Biochemist: The target is the arsenical resistance operon trans-acting repressor ArsD from Natranaerovirga.

Target sequence: MSKIKIDIFGIESYVLGKSCCGKTYCDKNTRTNKESYEEFLEFIGKMDIQDKVDINFIDIVKENLENYEEVKEELKEGAIIPLVYINGVLEFQEGIPSTKIYKKILDQWV

Starting nanobody, numbered sequentially: QVQLQESGGGLVQPGGSLRLSCAASGTDINLSIMGWYRQAPGKERELVASILNNGGTEYAESVEGRFTISRDNVKNTLYLQMNSLKPEDTAMYYCRDFITNSWGQGTQVTVSS

Co-folded model of the target and the binder:
Amino acid sequence: MSKIKIDIFGIESYVLGKSCCGKTYCDKNTRTNKESYEEFLEFIGKMDIQDKVDINFIDIVKENLENYEEVKEELKEGAIIPLVYINGVLEFQEGIPSTKIYKKILDQWV
Amino acid sequence: QVQLQESGGGLVQPGGSLRLSCAASGTDINLSIMGWYRQAPGKERELVASILNNGGTEYAESVEGRFTISRDNVKNTLYLQMNSLKPEDTAMYYCRDFITNSWGQGTQVTVSS
């Protein structure tokens, strides 16, 4: 039985909505990509499916995107990190929505 | 072929300002994710600023509030405005296109009295 592959492309230190255009402060509760990823790992770790998934984080400033041509195309077309790929298909962007990812995994299991 | 060329480095006194430019060819930097790195003697290269394809920016803690990354759509040029420069900002500065993994040759910034 093949594991479901989840590849998340982002920048560990990046905070969604970090632009403070016209604002005097940024929300301190905003998570970095790394923090969102760690929360997702913790969430999945509590689920029955944890040993049936293969979850990776690819930091696009640390990695060479040489082997990720589709990811490069999506970024050039305006996709916003973090990008969530499930079995090579871009399913979510601009966040790591743990519950929605879990539901998508269950749908593919059947 | 992507080519990146930095310019605008030089010698400046503490508290001074410089604007670095990175002229790009072979890529549209407005559709890419771009960044500035620096490397001081004896240290690893470090990311100091990045600008995402949606215009979002990220800064290293050591330069936040002093440096501003931007780009010019018409000139296909990435900029780094460096204000309130300190001796610890002395380094070779490089621009990078993260999608193509392309690097410039660097421009030297020296902050000294």

Structural biologist: All the structures and binding effects here are predictions from computer-generated interfaces, not measurements.

Biochemist: Should I prioritize a mutant with F to Q at position 98 and I to M at position 99?

Structural biologist: No, predicted binding falls sharply. In the starting binder's CDR3, F98 packs against the target's V61, and I99 against the target's helical K72, L75 and K76. The mutant has no reliable pose. A polar amide and a flexible methionine may fill these greasy spots poorly, but either edit could be responsible.

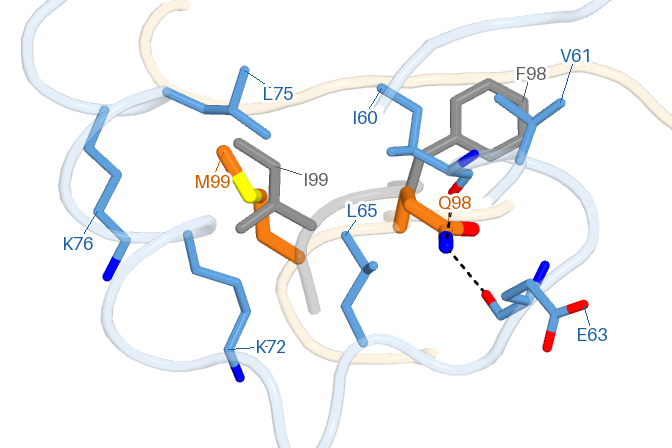
Positions 98 and 99 near target V61, K72, L75 and K76, with old side chains gray, new ones orange and target residues blue. The close-ups each come from a single predicted structure, whose polar contacts are dashed; the text follows the consensus of the predictions, so the two can differ.

Biochemist: True or false: with L to R at position 52, the mutant binds less tightly than the incumbent, our best design so far.

Structural biologist: True, far less tightly in the prediction. L52 in CDR2 rests against the target's Y14 and I81, whereas the arginine mutant finds no convincing placement. A long, charged side chain probably suits that hydrophobic patch badly.

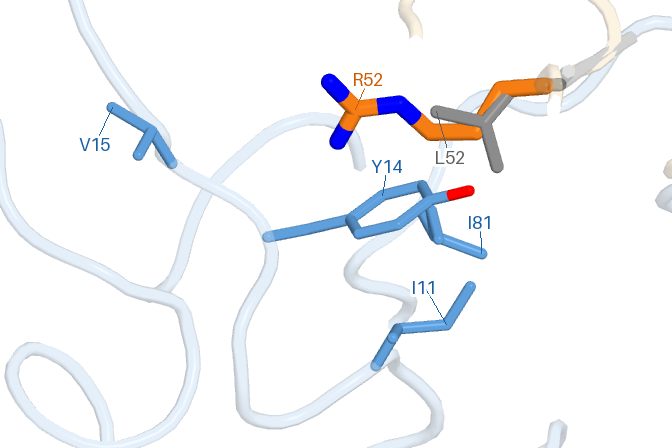
L to R at position 52, beside target Y14 and I81.

Biochemist: In the model, do L to N at position 31 and Y to H at position 59 tighten or loosen the complex?

Structural biologist: They tighten the modelled complex, and this mutant becomes the incumbent. L31 in CDR1 only grazes the target's L75 and K76, while N31 packs against K76 and hydrogen-bonds to its backbone. The binder also gains a backbone hydrogen bond from D28 to K76, and I33 reaches the target's I60. Position 59 in CDR2 makes no lasting contact either way. The new amide looks the likelier cause, though the edits aren't separated.

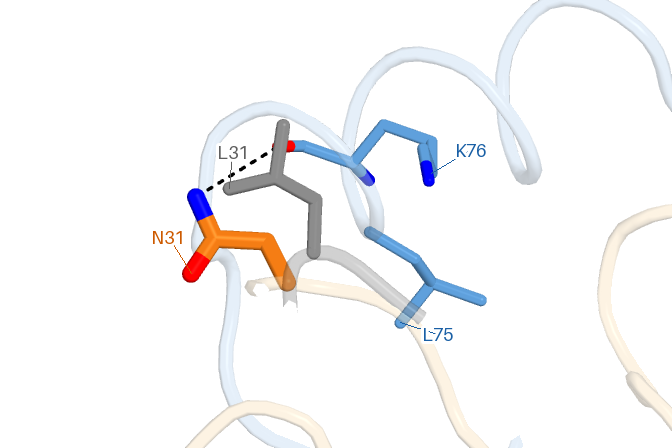
L to N at position 31, beside target L75 and K76.

Biochemist: Would a mutant with G to L at position 56 outcompete the incumbent for the target?

Structural biologist: Yes, it's predicted to, so we carry L56 forward. Glycine at this CDR2 position makes no steady contact, but leucine lies against the target's Y14 and S19. The binder's S50 gains hydrogen bonds to Y14 and its E58 packs against the target's S13, although I33 lets go of I60. Covering the tyrosine with a nonpolar side chain may help seat CDR2 against that loop.

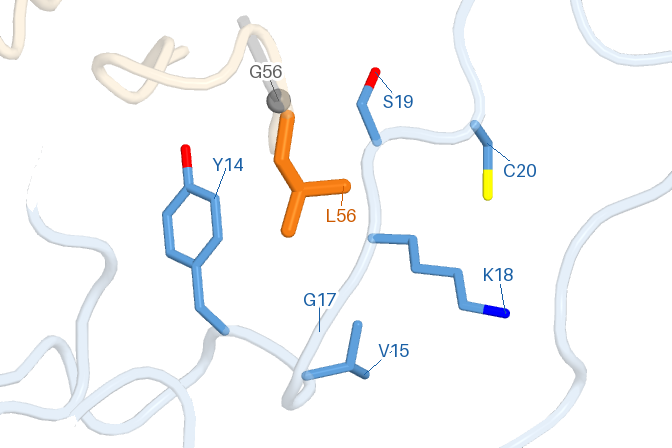
G to L at position 56, near target Y14 and S19.

Biochemist: Would the binder bind better or worse after N to R at position 30 and S to F at position 32?

Structural biologist: Worse, by the prediction. In CDR1, position 30 stays clear of the target, while F32 packs against the target's K76, which serine only brushes. N31 regains its bond to the K76 backbone and I33 its contact with I60, but the binder's T27 and D28 lose their hydrogen bonds to K76. The ring may disturb that polar arrangement, though the arginine could contribute.

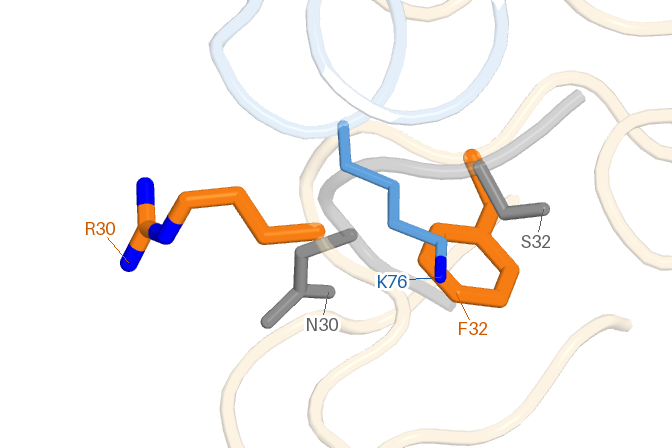
N to R at position 30 and S to F at position 32, with target K76.

Biochemist: With L to F at position 56, is binding more or less avid than the incumbent's?

Structural biologist: Less avid, as computed. Phenylalanine keeps the contact with the target's Y14 but touches K18 in place of S19. I infer that leucine's smaller, branched shape fits this loop better than a flat ring.

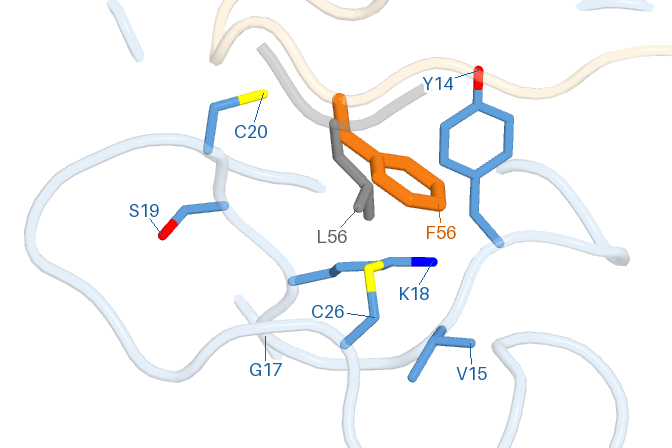
L to F at position 56, near target Y14, K18 and S19.

Biochemist: Does I to V at position 99 deserve priority?

Structural biologist: No, predicted binding drops. Valine meets the same target residues as isoleucine, K72, L75 and K76, so the contacts alone don't explain it. Being a carbon shorter, it may fit less snugly against the leucine and the nonpolar stems of the lysines.

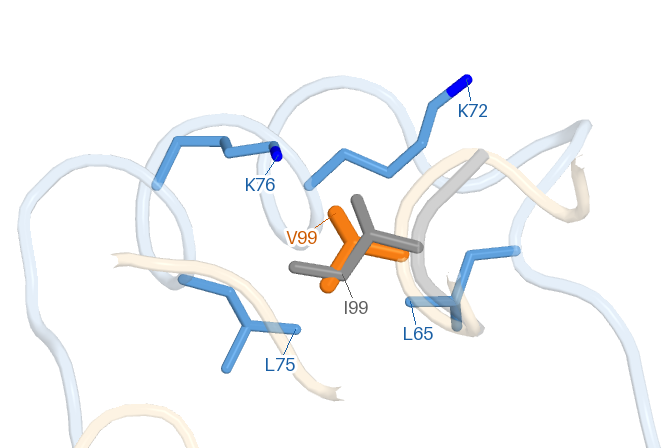
I to V at position 99, facing target K72, L75 and K76.

Biochemist: True or false: combining N to R at position 30 with I to V at position 99 gives looser binding than the incumbent's.

Structural biologist: True, according to the model. R30 again makes no stable contact, and V99 keeps the same partners. The binder's N31 bonds to the target's K76 backbone, while E58 stops packing against the target's S13. Valine alone is already unfavorable, and the arginine doesn't rescue it.

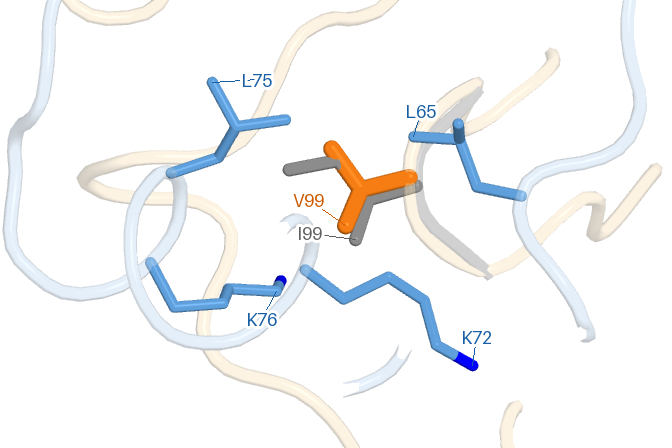
I to V at position 99, with target L65, K72, L75 and K76.

Biochemist: Does S to Q at position 32 tighten or loosen the modelled complex?

Structural biologist: It loosens the modelled complex. Glutamine, like serine, hardly reaches the target's K76, and the hydrogen bonds from the binder's T27 and D28 to that lysine disappear. They also vanish in the phenylalanine mutant, which suggests that a small residue here preserves the shape of CDR1.

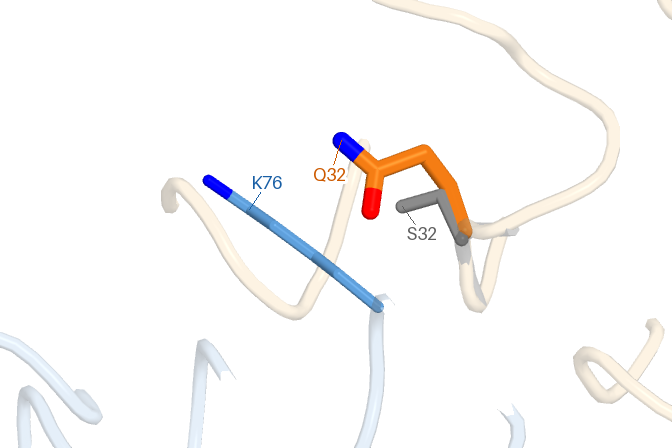
S to Q at position 32, near target K76.

Biochemist: Would N to P at position 54 let the mutant outcompete the incumbent?

Structural biologist: No, it's expected to lose by a wide margin. N54 in CDR2 sits against the target's I80, and with proline the model can't settle on a pose. Proline restricts the backbone and removes its amide hydrogen, which could distort this turn.

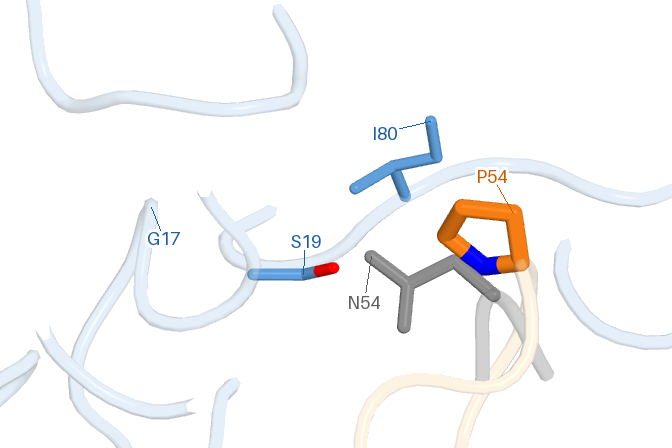
N to P at position 54, near target I80.

Biochemist: Is binding better or worse after S to V at position 50 and E to I at position 58?

Structural biologist: Worse, the model suggests. In the incumbent's CDR2, S50 hydrogen-bonds to the target's Y14, and E58 packs against and bonds to both S13 and Y14. V50 merely skims the target's V61, while I58 packs against I11 and Y14 without hydrogen bonds. Nonpolar contact seems a poor trade for that polar network, though I can't divide the cost between the edits.

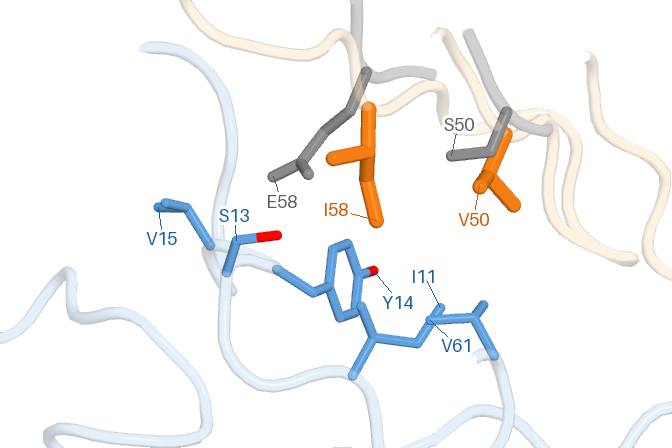
S to V at position 50 and E to I at position 58, near target I11, S13, Y14 and V61.

Biochemist: What about L to F at position 52 with N to I at position 54: more avid or less?

Structural biologist: Much less avid, in the prediction. L52 normally contacts the target's Y14 and I81, and N54 its I80, but this mutant yields no trustworthy pose. The ring may crowd its site, or branched isoleucine may strain the turn. A hydrophobic partner apparently doesn't guarantee that a greasier replacement fits.

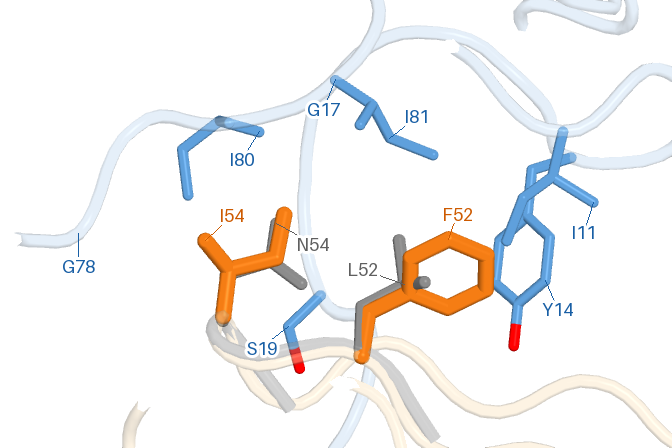
L to F at position 52 and N to I at position 54, laid onto the earlier design's pose near target Y14, I80 and I81.

Biochemist: Should I put N to S at position 53 high on my list?

Structural biologist: No, computed binding falls steeply. N53 in CDR2 hydrogen-bonds to the target's backbone at L75 and A79, where a helix gives way to a loop. With serine there's no dependable pose. It is still polar, but probably too short to bridge those backbone groups as the amide does.

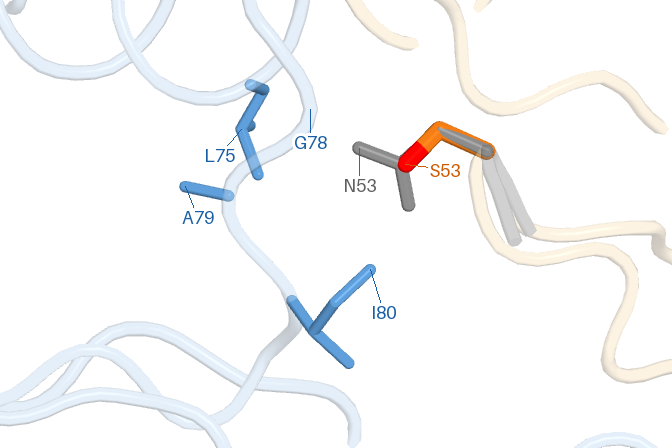
N to S at position 53, laid onto the earlier design's pose near target L75 and A79.

Biochemist: True or false: F to Y at position 98 weakens binding relative to the incumbent.

Structural biologist: True, and the predicted loss is large. F98 packs against the target's V61, yet the tyrosine mutant can't be placed with confidence. The only addition is a hydroxyl, so I suspect the site lacks either room or a hydrogen-bond partner for it.

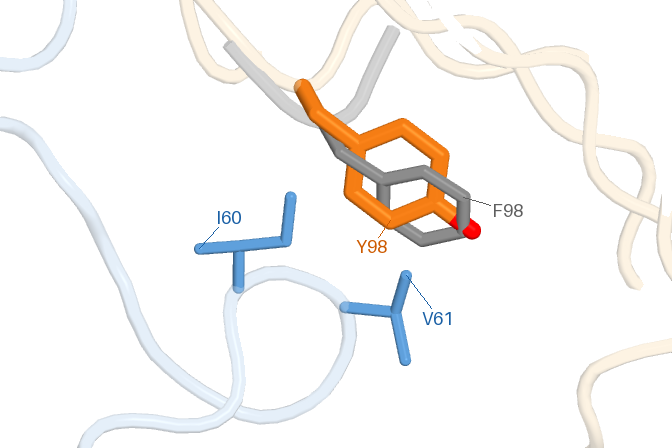
F to Y at position 98, beside target I60 and V61.

Biochemist: Do N to L at position 53 and L to Y at position 56 tighten or loosen the complex?

Structural biologist: They loosen the predicted complex greatly, leaving no credible pose. Leucine's side chain can't make N53's hydrogen bonds to the target's L75 and A79, and tyrosine puts a ring where L56 meets the target's Y14 and S19. Both positions suffer from other single edits, so both may contribute.

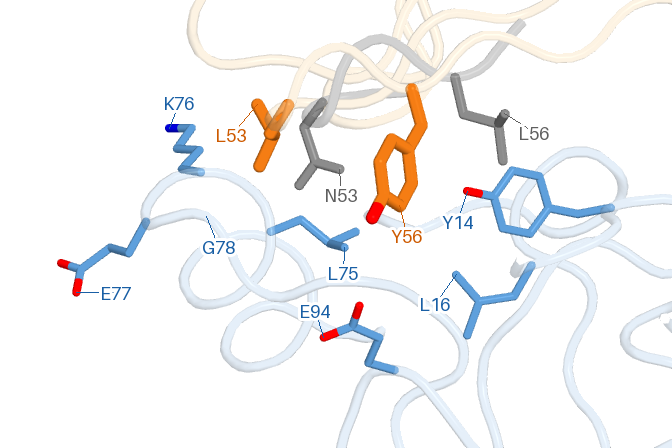
N to L at position 53 and L to Y at position 56, with target Y14, L75, K76 and G78.

Biochemist: Would a mutant with N to D at position 54 beat the incumbent to the target?

Structural biologist: No, it's predicted to fall far behind. Aspartate still packs against the target's I80, though the binder's E58 loses its packing with S13 and its backbone bond to Y14. Those changes hardly explain so large a drop. Placing a charge against isoleucine may be costly.

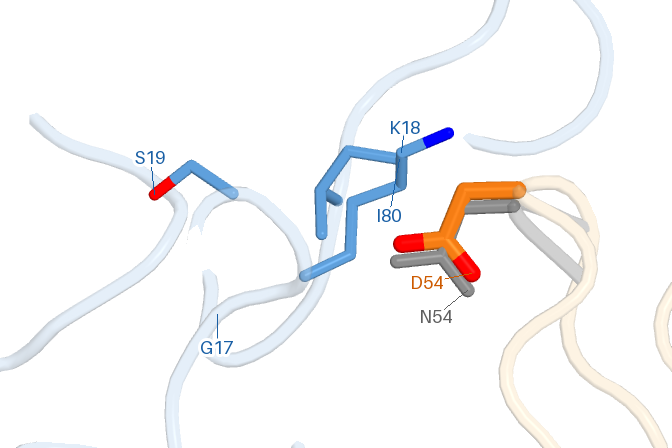
N to D at position 54, near target K18, S19 and I80.

Biochemist: Would binding be better or worse after F to R at position 98?

Structural biologist: Far worse, as modelled. The phenyl ring against the target's V61 gives way to a charged chain, and no clear pose emerges. Glutamine, tyrosine and arginine all bring polar groups here, consistent with a need for a nonpolar residue, although glutamine comes with another edit.

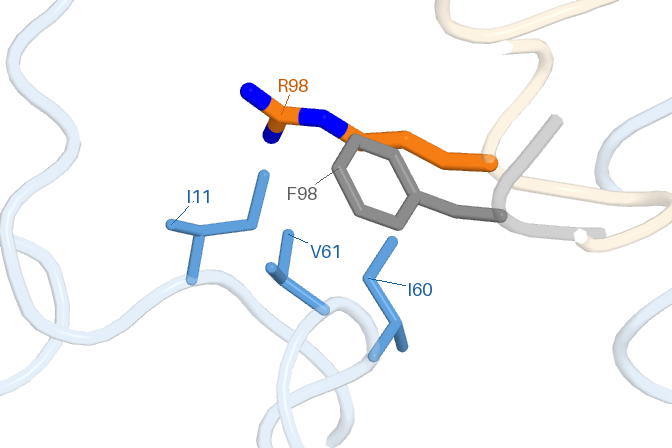
F to R at position 98, near target I11, I60 and V61.

Biochemist: With N to L at position 31 and L to G at position 56, does the mutant bind more or less avidly?

Structural biologist: Far less avidly, the model says. Both edits restore starting residues. L31 still packs against the target's K76, but G56 scarcely meets Y14 and the pose shifts. The binder loses hydrogen bonds from T27 and D28 to K76, and from E58 to S13. Since H59 remains, it doesn't seem sufficient to sustain the earlier gains.

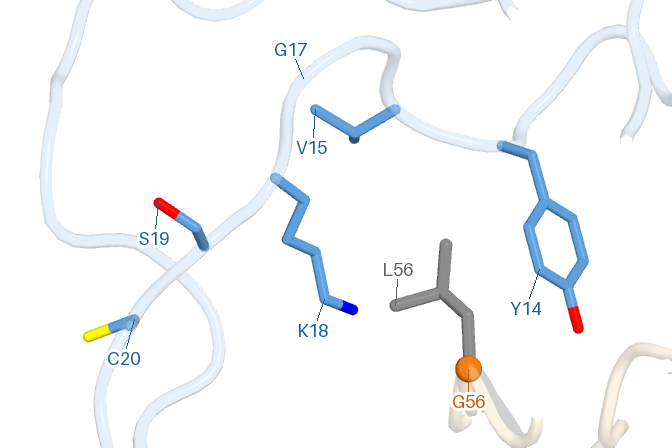
L to G at position 56, near target Y14 and S19.

Biochemist: Should I prioritize T to D at position 100?

Structural biologist: Yes, predicted binding rises, and this mutant becomes the incumbent. T100 in CDR3 has no persistent contact, whereas aspartate forms salt bridges with the target's K72 and K76. The binder's T27 and D28 give up their hydrogen bonds to K76, but the charge pairing apparently more than compensates.

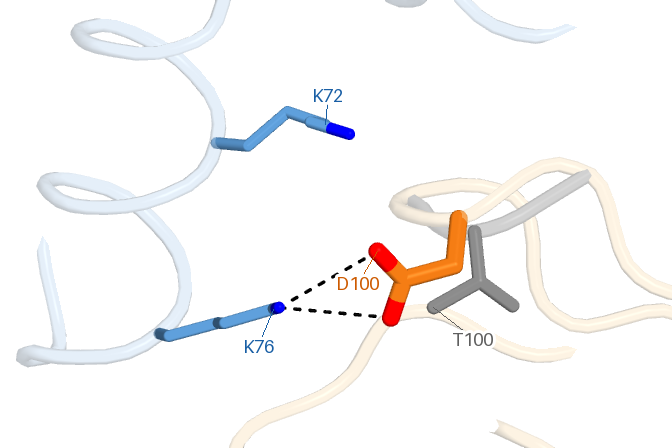
T to D at position 100, facing target K72 and K76.

Biochemist: Which design is best overall?

Structural biologist: That last mutant, carrying N31, L56, H59 and D100. It's predicted to bind far better than the starting nanobody, with moderate confidence in its interface.

Its sequence: QVQLQESGGGLVQPGGSLRLSCAASGTDINNSIMGWYRQAPGKERELVASILNNGLTEHAESVEGRFTISRDNVKNTLYLQMNSLKPEDTAMYYCRDFIDNSWGQGTQVTVSS

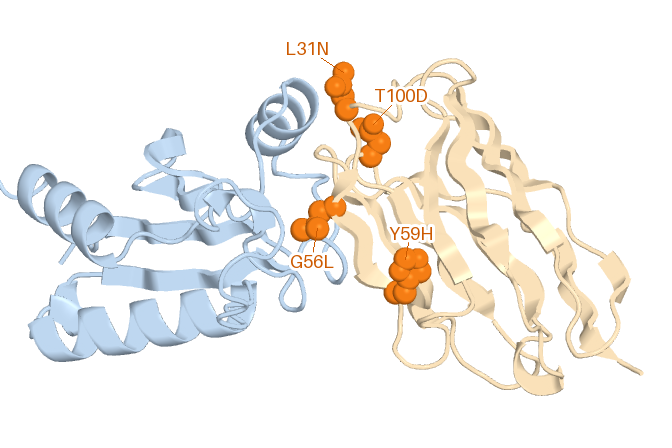
The final complex, with the target pale blue, the binder pale orange and side chains that differ from the start as orange spheres.

Biochemist: So what does this target want from a binder?

Structural biologist: Along the target's K72, L75 and K76, the predictions favor nonpolar packing from binder I33 and I99, with a negative charge at 100 to meet the lysines. Asparagine at 31 and a small serine at 32 suit the edge of that patch.

Around the target's Y14, they favor leucines at binder positions 52 and 56, with S50 and E58 supplying hydrogen bonds. Binder N53 bridges the target's backbone at L75 and A79, and a neutral N54 lies against I80. The target's V61 is best served by phenylalanine at 98. Binder R96 also bonds to the V61 backbone and N101 touches the target's N64, though neither is varied here.

The predictions argue against polar groups at 98, arginine at 52, proline or aspartate at 54, shorter side chains at 53 or 99, rings at 56 and bulk at 32. They favor preserving that closely fitted core and adding complementary side chains at positions such as 56 and 100, where the starting binder makes no steady contact.